# Designing a minibinder against a DUF6916 protein

The target was a DUF6916 domain-containing protein from Alphaproteobacteria.

Target sequence: MYENVLPVTMEEFEPYLGRTFNVQNTDVAVELKLVEIEDSTKGRPWPRDLPKPFLMIFSGPPERILLEGLRVLHLPGGPTFQLYVIPILTHDPSSTGQQYQVVIN

Starting binder: SRARRRADRLRRRLNRIVARLKRIRGGSPSIDRAEELVDYAFAKLDAVVDFEDEDDIDFLIDLIRNDLRYLEAVLRQQ

This is the structural model for those sequences.
């Protein structure tokens, strides 16, 4: 019904840049904003017959930190994705909130 | 070579994941997707020998490790 468990392309996610997702498998509501999408190959050779890997950065509230794990992210009015979410330390002191990395391979 | 030995260790881990997936009765979108990701992980393992640069090999190996972590997380939720 509503399972988009893992997308395969960066182009599928590009329309959602800047959008806010609800994390559905938590006791307390958590919103994550998609703030960055980046080709993880960084110009390295990549086999043409494999999907290109990419990464996404999400930003969430500083008061509710998600531990590393498999999460269900739902875009209101849109798709639902099952993503492995990894909290990261930001090097940008102007950034507020907690950031997370999602690697799509 | 060192790259092949690293890939062989990851292939053994992936084979154990496949065995666990086969024991799951009934289907679900998460399991169907996991089986697809297994196929991609094997394809990446097979591709290791096509890379010559050690940094590129390290990158590919790290991607495969991430695949394994994802798959193991899916299995833990079953």
């Amino acid at each position: 019904m509503y399972e988009n468990v893992l997308p395969v392309t960066m182009e599928e996610f590009e329309p959602y840049l800047g959008r806010t997702f609800n994390v559905q498998n938590t006791d307390v509501a958590v919103e994550l904003k998609l703030v960055e999408i980046e080709d993880s190959t960084k110009g390295r050779p990549w086999p043409r017959d494999l999907p290109k890997p990419f990464l996404m950065i999400f930003s969430g509230p500083p008061e509710r930190i998600l531990l590393e794990g498999l999460r269900v992210l739902h875009l209101p009015g849109g798709p639902t994705f099952q993503l492995y979410v990894i909290p990261i330390l930001t090097h940008d002191p102007s950034s507020t909130g907690q950031q997370y990395q999602v690697v799509i391979n | 070579s060192r790259a092949r030995r690293r890939a062989d260790r990851l292939r053994r881990r992936l084979n154990r994941i496949v065995a666990r997936l086969k024991r799951i009765r009934g289907g679900s979108p998460s399991i169907d997707r996991a089986e697809e990701l297994v196929d991609y992980a094997f394809a990446k393992l097979d591709a290791v020998v096509d890379f010559e640069d050690e940094d590129d090999i390290d990158f590919l190996i790290d991607l495969i490790r991430n695949d394994l972590r994802y798959l193991e997380a899916v299995l833990r939720q079953q």

All structures and effects on binding were computed rather than measured, with each verdict resting on a model's assessment of the predicted interface.

## Around the target's Trp46 loop

Trial 1 took the starting binder as the reference, the design to beat, and changed lysine 44 to histidine and phenylalanine 59 to serine. Both had touched target Trp46, with Phe59 also covering target Ser40, Thr41, Arg44 and Pro53. The pair underperformed in silico. No reliable pose emerged, perhaps because serine left the ring's space unfilled.

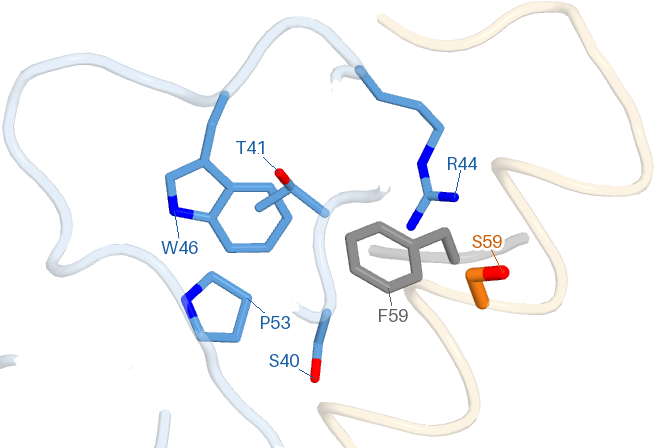
Phenylalanine 59 to serine near target Arg44, Trp46 and Pro53, with the old side chain gray, the new orange and target residues blue. The close-ups each come from a single predicted structure, whose polar contacts are dashed; the text follows the consensus of the predictions, so the two can differ.

Trial 2 changed arginine 33 to valine, lysine 44 to serine and asparagine 66 to aspartate. The first two had rested on target Leu6 and Trp46, respectively, while the third grazed target Val103 and Asn105. The predicted loss was large. The binder could not be placed confidently, leaving the cause unresolved.

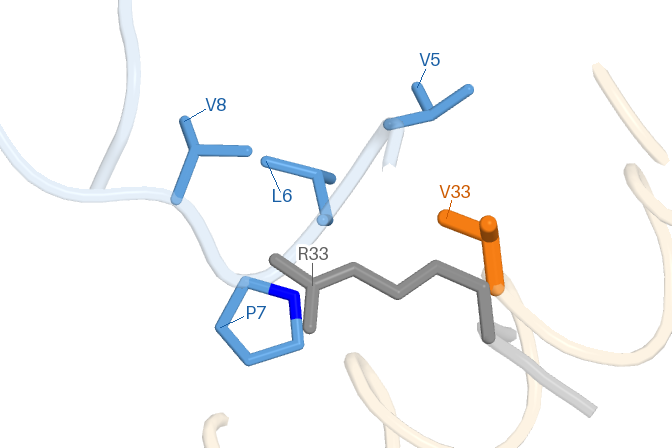
Arginine 33 to valine near target Val5, Leu6 and Pro7.

Trial 3 changed serine 30 to alanine, tyrosine 40 to leucine and lysine 44 to tyrosine. Their respective target partners had been Gln82, through a hydrogen bond, Pro51 and Trp46. A predicted gain made this the reference. Binder Leu40 met target Pro51 and Asn105, while Tyr44 lay against target Trp46, Leu50 and Asn105 and hydrogen-bonded to the Pro51 backbone. Tyrosine's combination of ring and hydroxyl plausibly helped, although its contribution was not isolated.

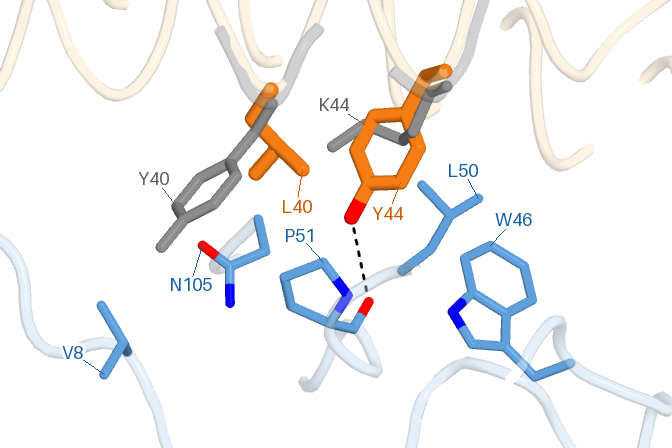
Lysine 44 to tyrosine and tyrosine 40 to leucine near target Trp46, Leu50, Pro51 and Asn105.

Trial 4 changed that tyrosine 44 to isoleucine, and asparagine 66, by then hydrogen-bonded to the target's Val103 backbone, to glutamine. This was computed to be unfavorable. Binder Ile44 reached only target Trp46, and both backbone hydrogen bonds disappeared, a likely cost.

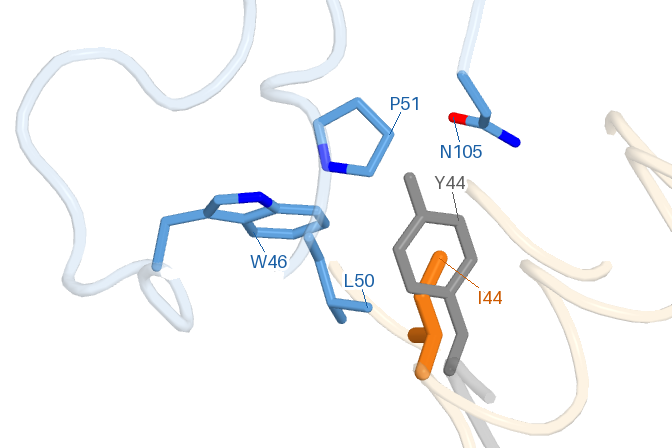
Tyrosine 44 to isoleucine near target Trp46, Leu50 and Pro51.

## The target's Arg44 and Tyr84 patches

Trial 5 changed phenylalanine 51 to proline, aspartate 56 to alanine and arginine 69 to phenylalanine. The first had touched target Pro47, and the others had formed salt bridges with target Arg44 and Glu68, respectively. A large predicted loss followed. Binder Phe69 retained the arginine's contact with target Tyr84, but the proline made no lasting contact and both salt bridges vanished, suggesting that charge pairing mattered.

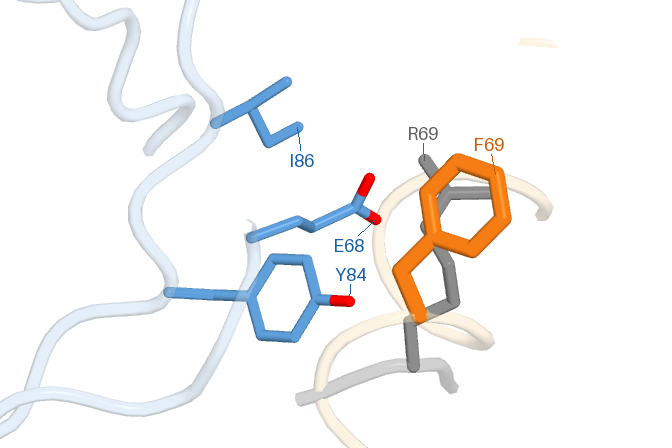
Arginine 69 to phenylalanine near target Glu68 and Tyr84.

Trial 6 changed alanine 43, which had grazed target Leu50, to arginine, and phenylalanine 59, then against target Ser40, Arg44, Trp46 and Pro53, to leucine. The design outperformed the reference in silico and replaced it. Binder Arg43 hydrogen-bonded to the target's Asp49 backbone, and Leu59 met target Ser40, Thr41 and Trp46. Binder Phe51 and Leu60 also reached that tryptophan, so a smaller, still hydrophobic residue may have let its neighbors settle closer.

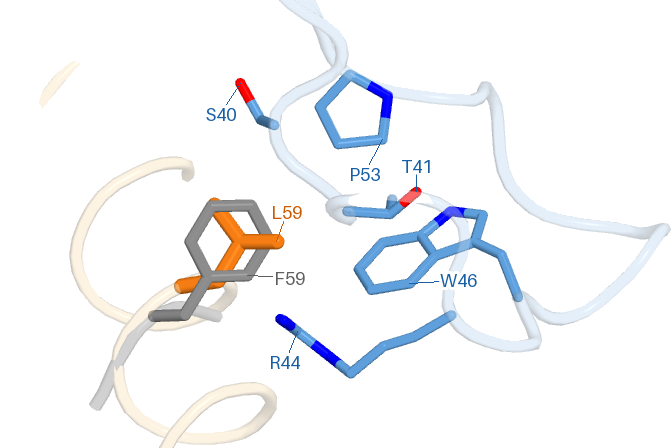
Phenylalanine 59 to leucine near target Ser40, Thr41 and Trp46.

Trial 7 changed alanine 47 to glycine and alanine 73 to proline. The former had brushed target Leu50, and the latter had sat against target Leu70 and Tyr84. The pair was computed to be strongly unfavorable. No dependable pose remained, possibly because both replacements weakened helices: glycine adds flexibility, and proline lacks a backbone hydrogen-bond donor.

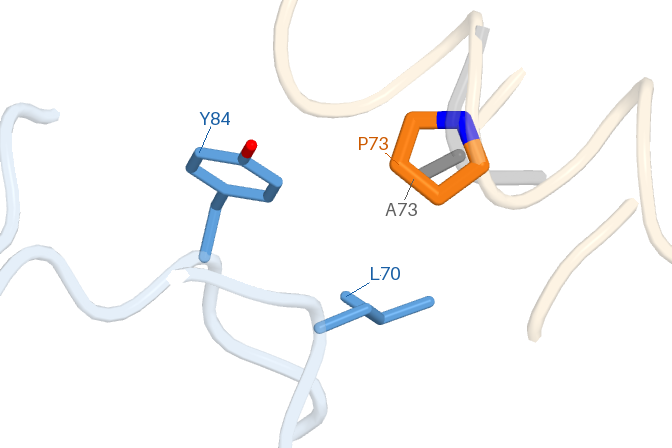
Alanine 73 to proline near target Leu70 and Tyr84.

## The target's chain ends and the binder's second helix

Trial 8 changed alanine 30 to valine, arginine 33 to methionine and aspartate 67 to histidine. On the target, the first had grazed Tyr2, the second had touched Val5 and Leu6, and the third had hydrogen-bonded to Asn105. These replacements brought a predicted gain and were kept. Binder Met33 spanned target Asn4 through Leu6, while His67 lay against target Asn105 and hydrogen-bonded to its backbone. Methionine may have suited the largely nonpolar stretch, and removing aspartate may have eased repulsion from the target's terminal carboxylate.

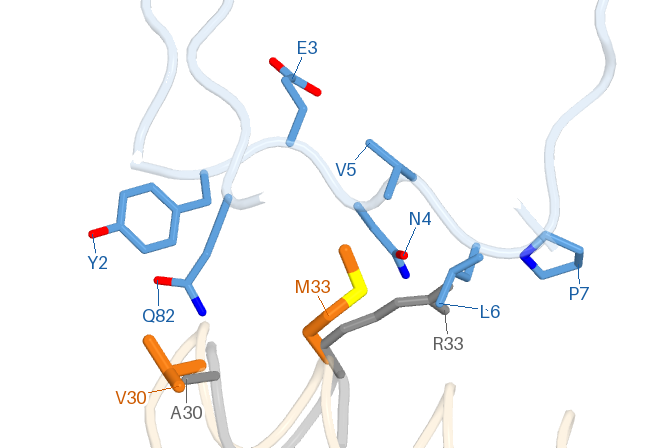
Arginine 33 to methionine and alanine 30 to valine near target Tyr2, Asn4, Val5 and Leu6.

Trial 9 changed methionine 33 to glutamine, phenylalanine 51 to tyrosine and glutamate 52 to threonine. The methionine had spanned target Asn4 through Leu6 and the phenylalanine target Trp46, Pro47 and Leu50, whereas the glutamate lacked a regular partner. The design underperformed badly in silico. Binder Gln33 touched target Asn4 and hydrogen-bonded to the Val5 backbone but left Leu6, and binder Tyr51 kept only target Pro47. Reduced hydrophobic packing was a likely cause.

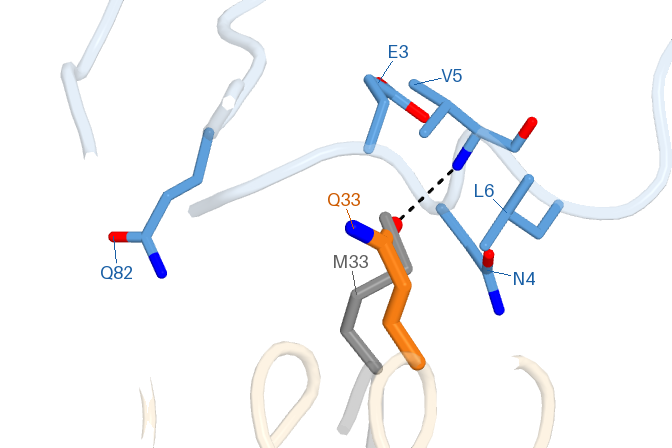
Methionine 33 to glutamine near target Asn4, Val5 and Leu6.

Trial 10 changed leucine 37, against target Leu6, to alanine, and leucine 40, against target Pro51 and Asn105, to asparagine. The result was a predicted loss. Binder Ala37 made no lasting contact and Asn40 retained only target Pro51, suggesting that the leucines had supplied useful nonpolar bulk.

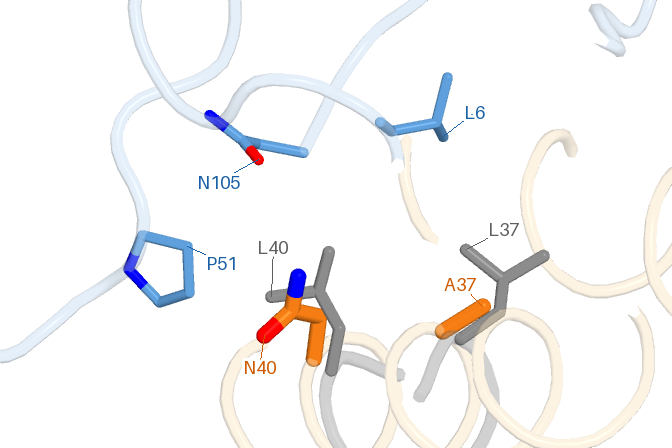
Leucine 40 to asparagine and leucine 37 to alanine near target Leu6, Pro51 and Asn105.

Trial 11 changed leucine 37 to glycine, tyrosine 44 to leucine and glutamine 77 to serine. The first had touched target Leu6, the second target Leu50, Asn105 and the Pro51 backbone, and the third, faintly, target Leu70. The computed effect was strongly unfavorable. Placement became uncertain, with a loosened helix and the missing tyrosine both possible reasons.

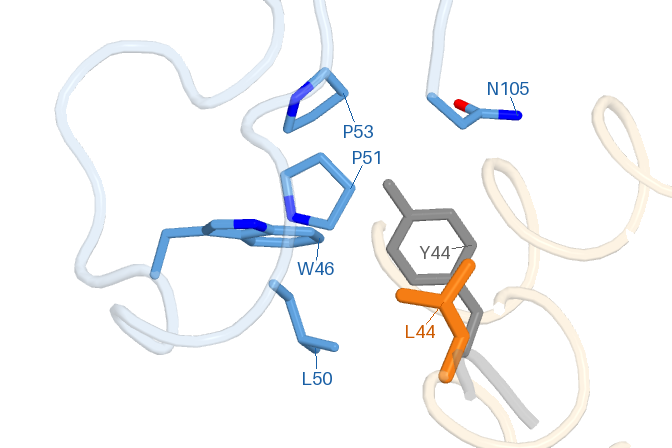
Tyrosine 44 to leucine near target Leu50, Pro51 and Asn105.

Trial 12 changed proline 29, which had no consistent target partner, to isoleucine, and tyrosine 44, with the contacts just described, to arginine. There was a large predicted loss. No trustworthy pose resulted, and flexible arginine may have substituted poorly for the ring.

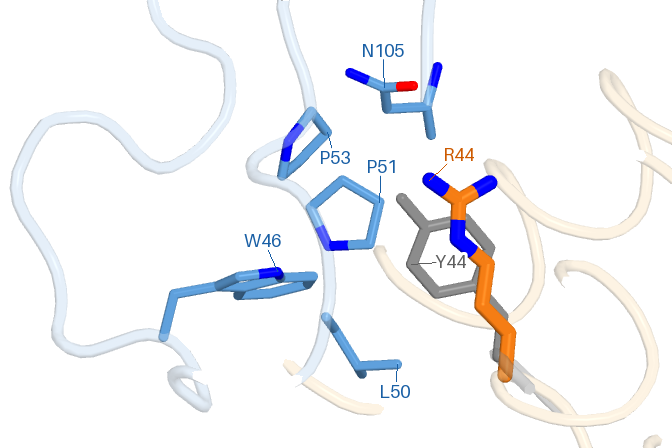
Tyrosine 44 to arginine near target Leu50, Pro51 and Asn105.

Trial 13 changed leucine 40, against target Pro51 and Asn105, to histidine, and aspartate 56, paired with target Arg44, to threonine. In silico, the design fell far below the reference. Binder His40 only skimmed target Asn105, and Thr56 touched target Trp46 without the salt bridge. Contacts with target Asn4 and Leu6 also thinned, suggesting that the binder had shifted.

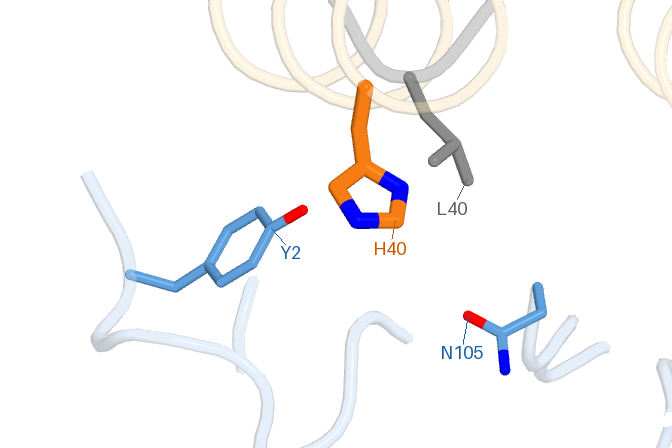
Leucine 40 to histidine near target Tyr2 and Asn105, with the old binder overlaid on the new pose.

## The binder's third helix and its neighbors

Trial 14 changed aspartate 56 to glutamine, leucine 60 to tyrosine and histidine 67 to phenylalanine. Their respective target partners had been Arg44, Trp46 and Asn105. The set underperformed sharply in silico. Its pose was unresolved, but glutamine cannot form a salt bridge, nor phenylalanine a side-chain hydrogen bond, which may have contributed.

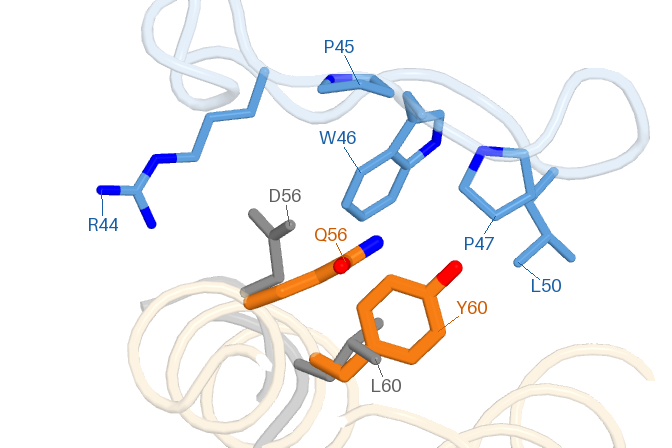
Leucine 60 to tyrosine and aspartate 56 to glutamine near target Arg44 and Trp46.

Trial 15 changed methionine 33, along target Asn4 through Leu6, to tyrosine, and alanine 73, against target Leu70 and Tyr84, to leucine. A steep predicted loss resulted. Binder Tyr33 lost target Asn4, and binder Leu73 lost target Leu70. Larger side chains reached fewer partners, perhaps because they fitted poorly.

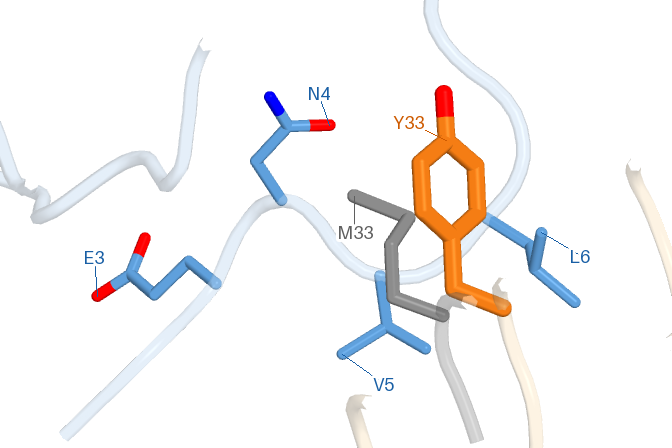
Methionine 33 to tyrosine near target Asn4, Val5 and Leu6.

Trial 16 changed leucine 37 to methionine, leucine 59 to glutamine and asparagine 66 to glutamine. They had touched target Leu6, the Trp46 patch and Val103, respectively. The combination was computed to be highly unfavorable. No reliable pose was found, although, as in trial 1, a polar residue at binder position 59 was a plausible liability.

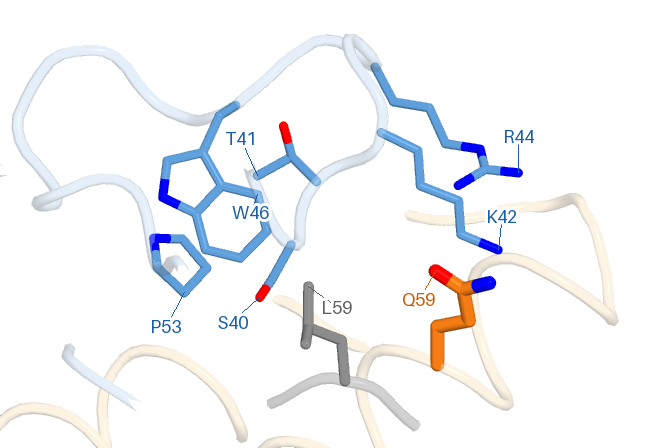
Leucine 59 to glutamine near target Ser40, Thr41 and Trp46.

Trial 17 changed aspartate 55, which had grazed target Arg44, to alanine, and aspartate 62, which had no stable target contact, to phenylalanine. The pair was computed to be favorable and was kept. Binder Phe62 settled against target Val103, and this hydrophobic contact may have outweighed reduced packing on target Leu50 and Pro51.

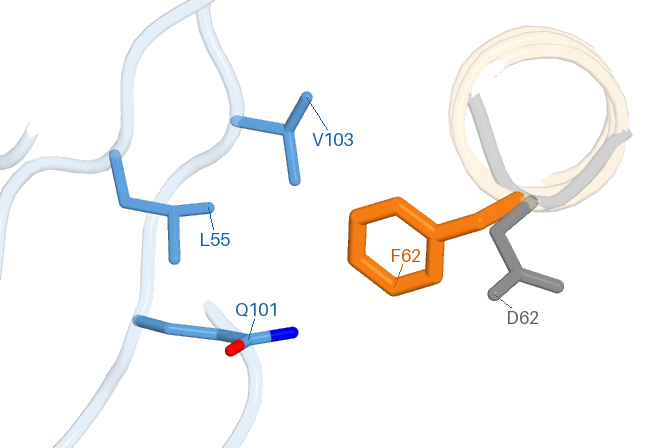
Aspartate 62 to phenylalanine near target Leu55, Gln101 and Val103.

## The whole interface

The design from trial 17 was the best overall and far outperformed the start in silico. It accumulated the replacements of trials 3, 6, 8 and 17, with valine superseding alanine at position 30.

Final binder: SRARRRADRLRRRLNRIVARLKRIRGGSPVIDMAEELVDLAFRYLDAVVDFEDEADIDLLIFLIRNHLRYLEAVLRQQ

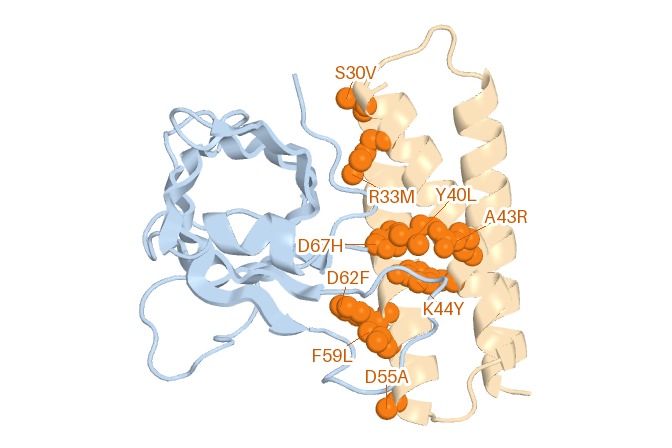
The final complex, with the target pale blue, the binder pale orange and side chains that differ from the start as orange spheres.

Because replacements always came in groups, individual preferences remained inferences. The predictions favored a largely hydrophobic binder face. Met33 and Leu37 covered target Leu6, Leu40 met target Pro51, and aromatic Tyr44 lay against target Leu50 and Asn105. Binder Phe51, Leu59 and Leu60 gathered around target Trp46, and Phe62 reached target Val103. Binder Tyr70, never varied, and small Ala73 covered target Leu70 and Tyr84.

The favored polar groups had specific partners: acidic binder Asp56 with target Arg44, basic binder Arg69 with target Glu68, and binder Arg43 and His67 with the backbones of target Asp49 and Asn105. The predictions disfavored designs that broke those salt bridges, introduced glycine or proline into the contacting helices, gave up binder Tyr44, made binder positions 40 or 59 polar, or put a bulky ring at 33 alongside a larger residue at 73.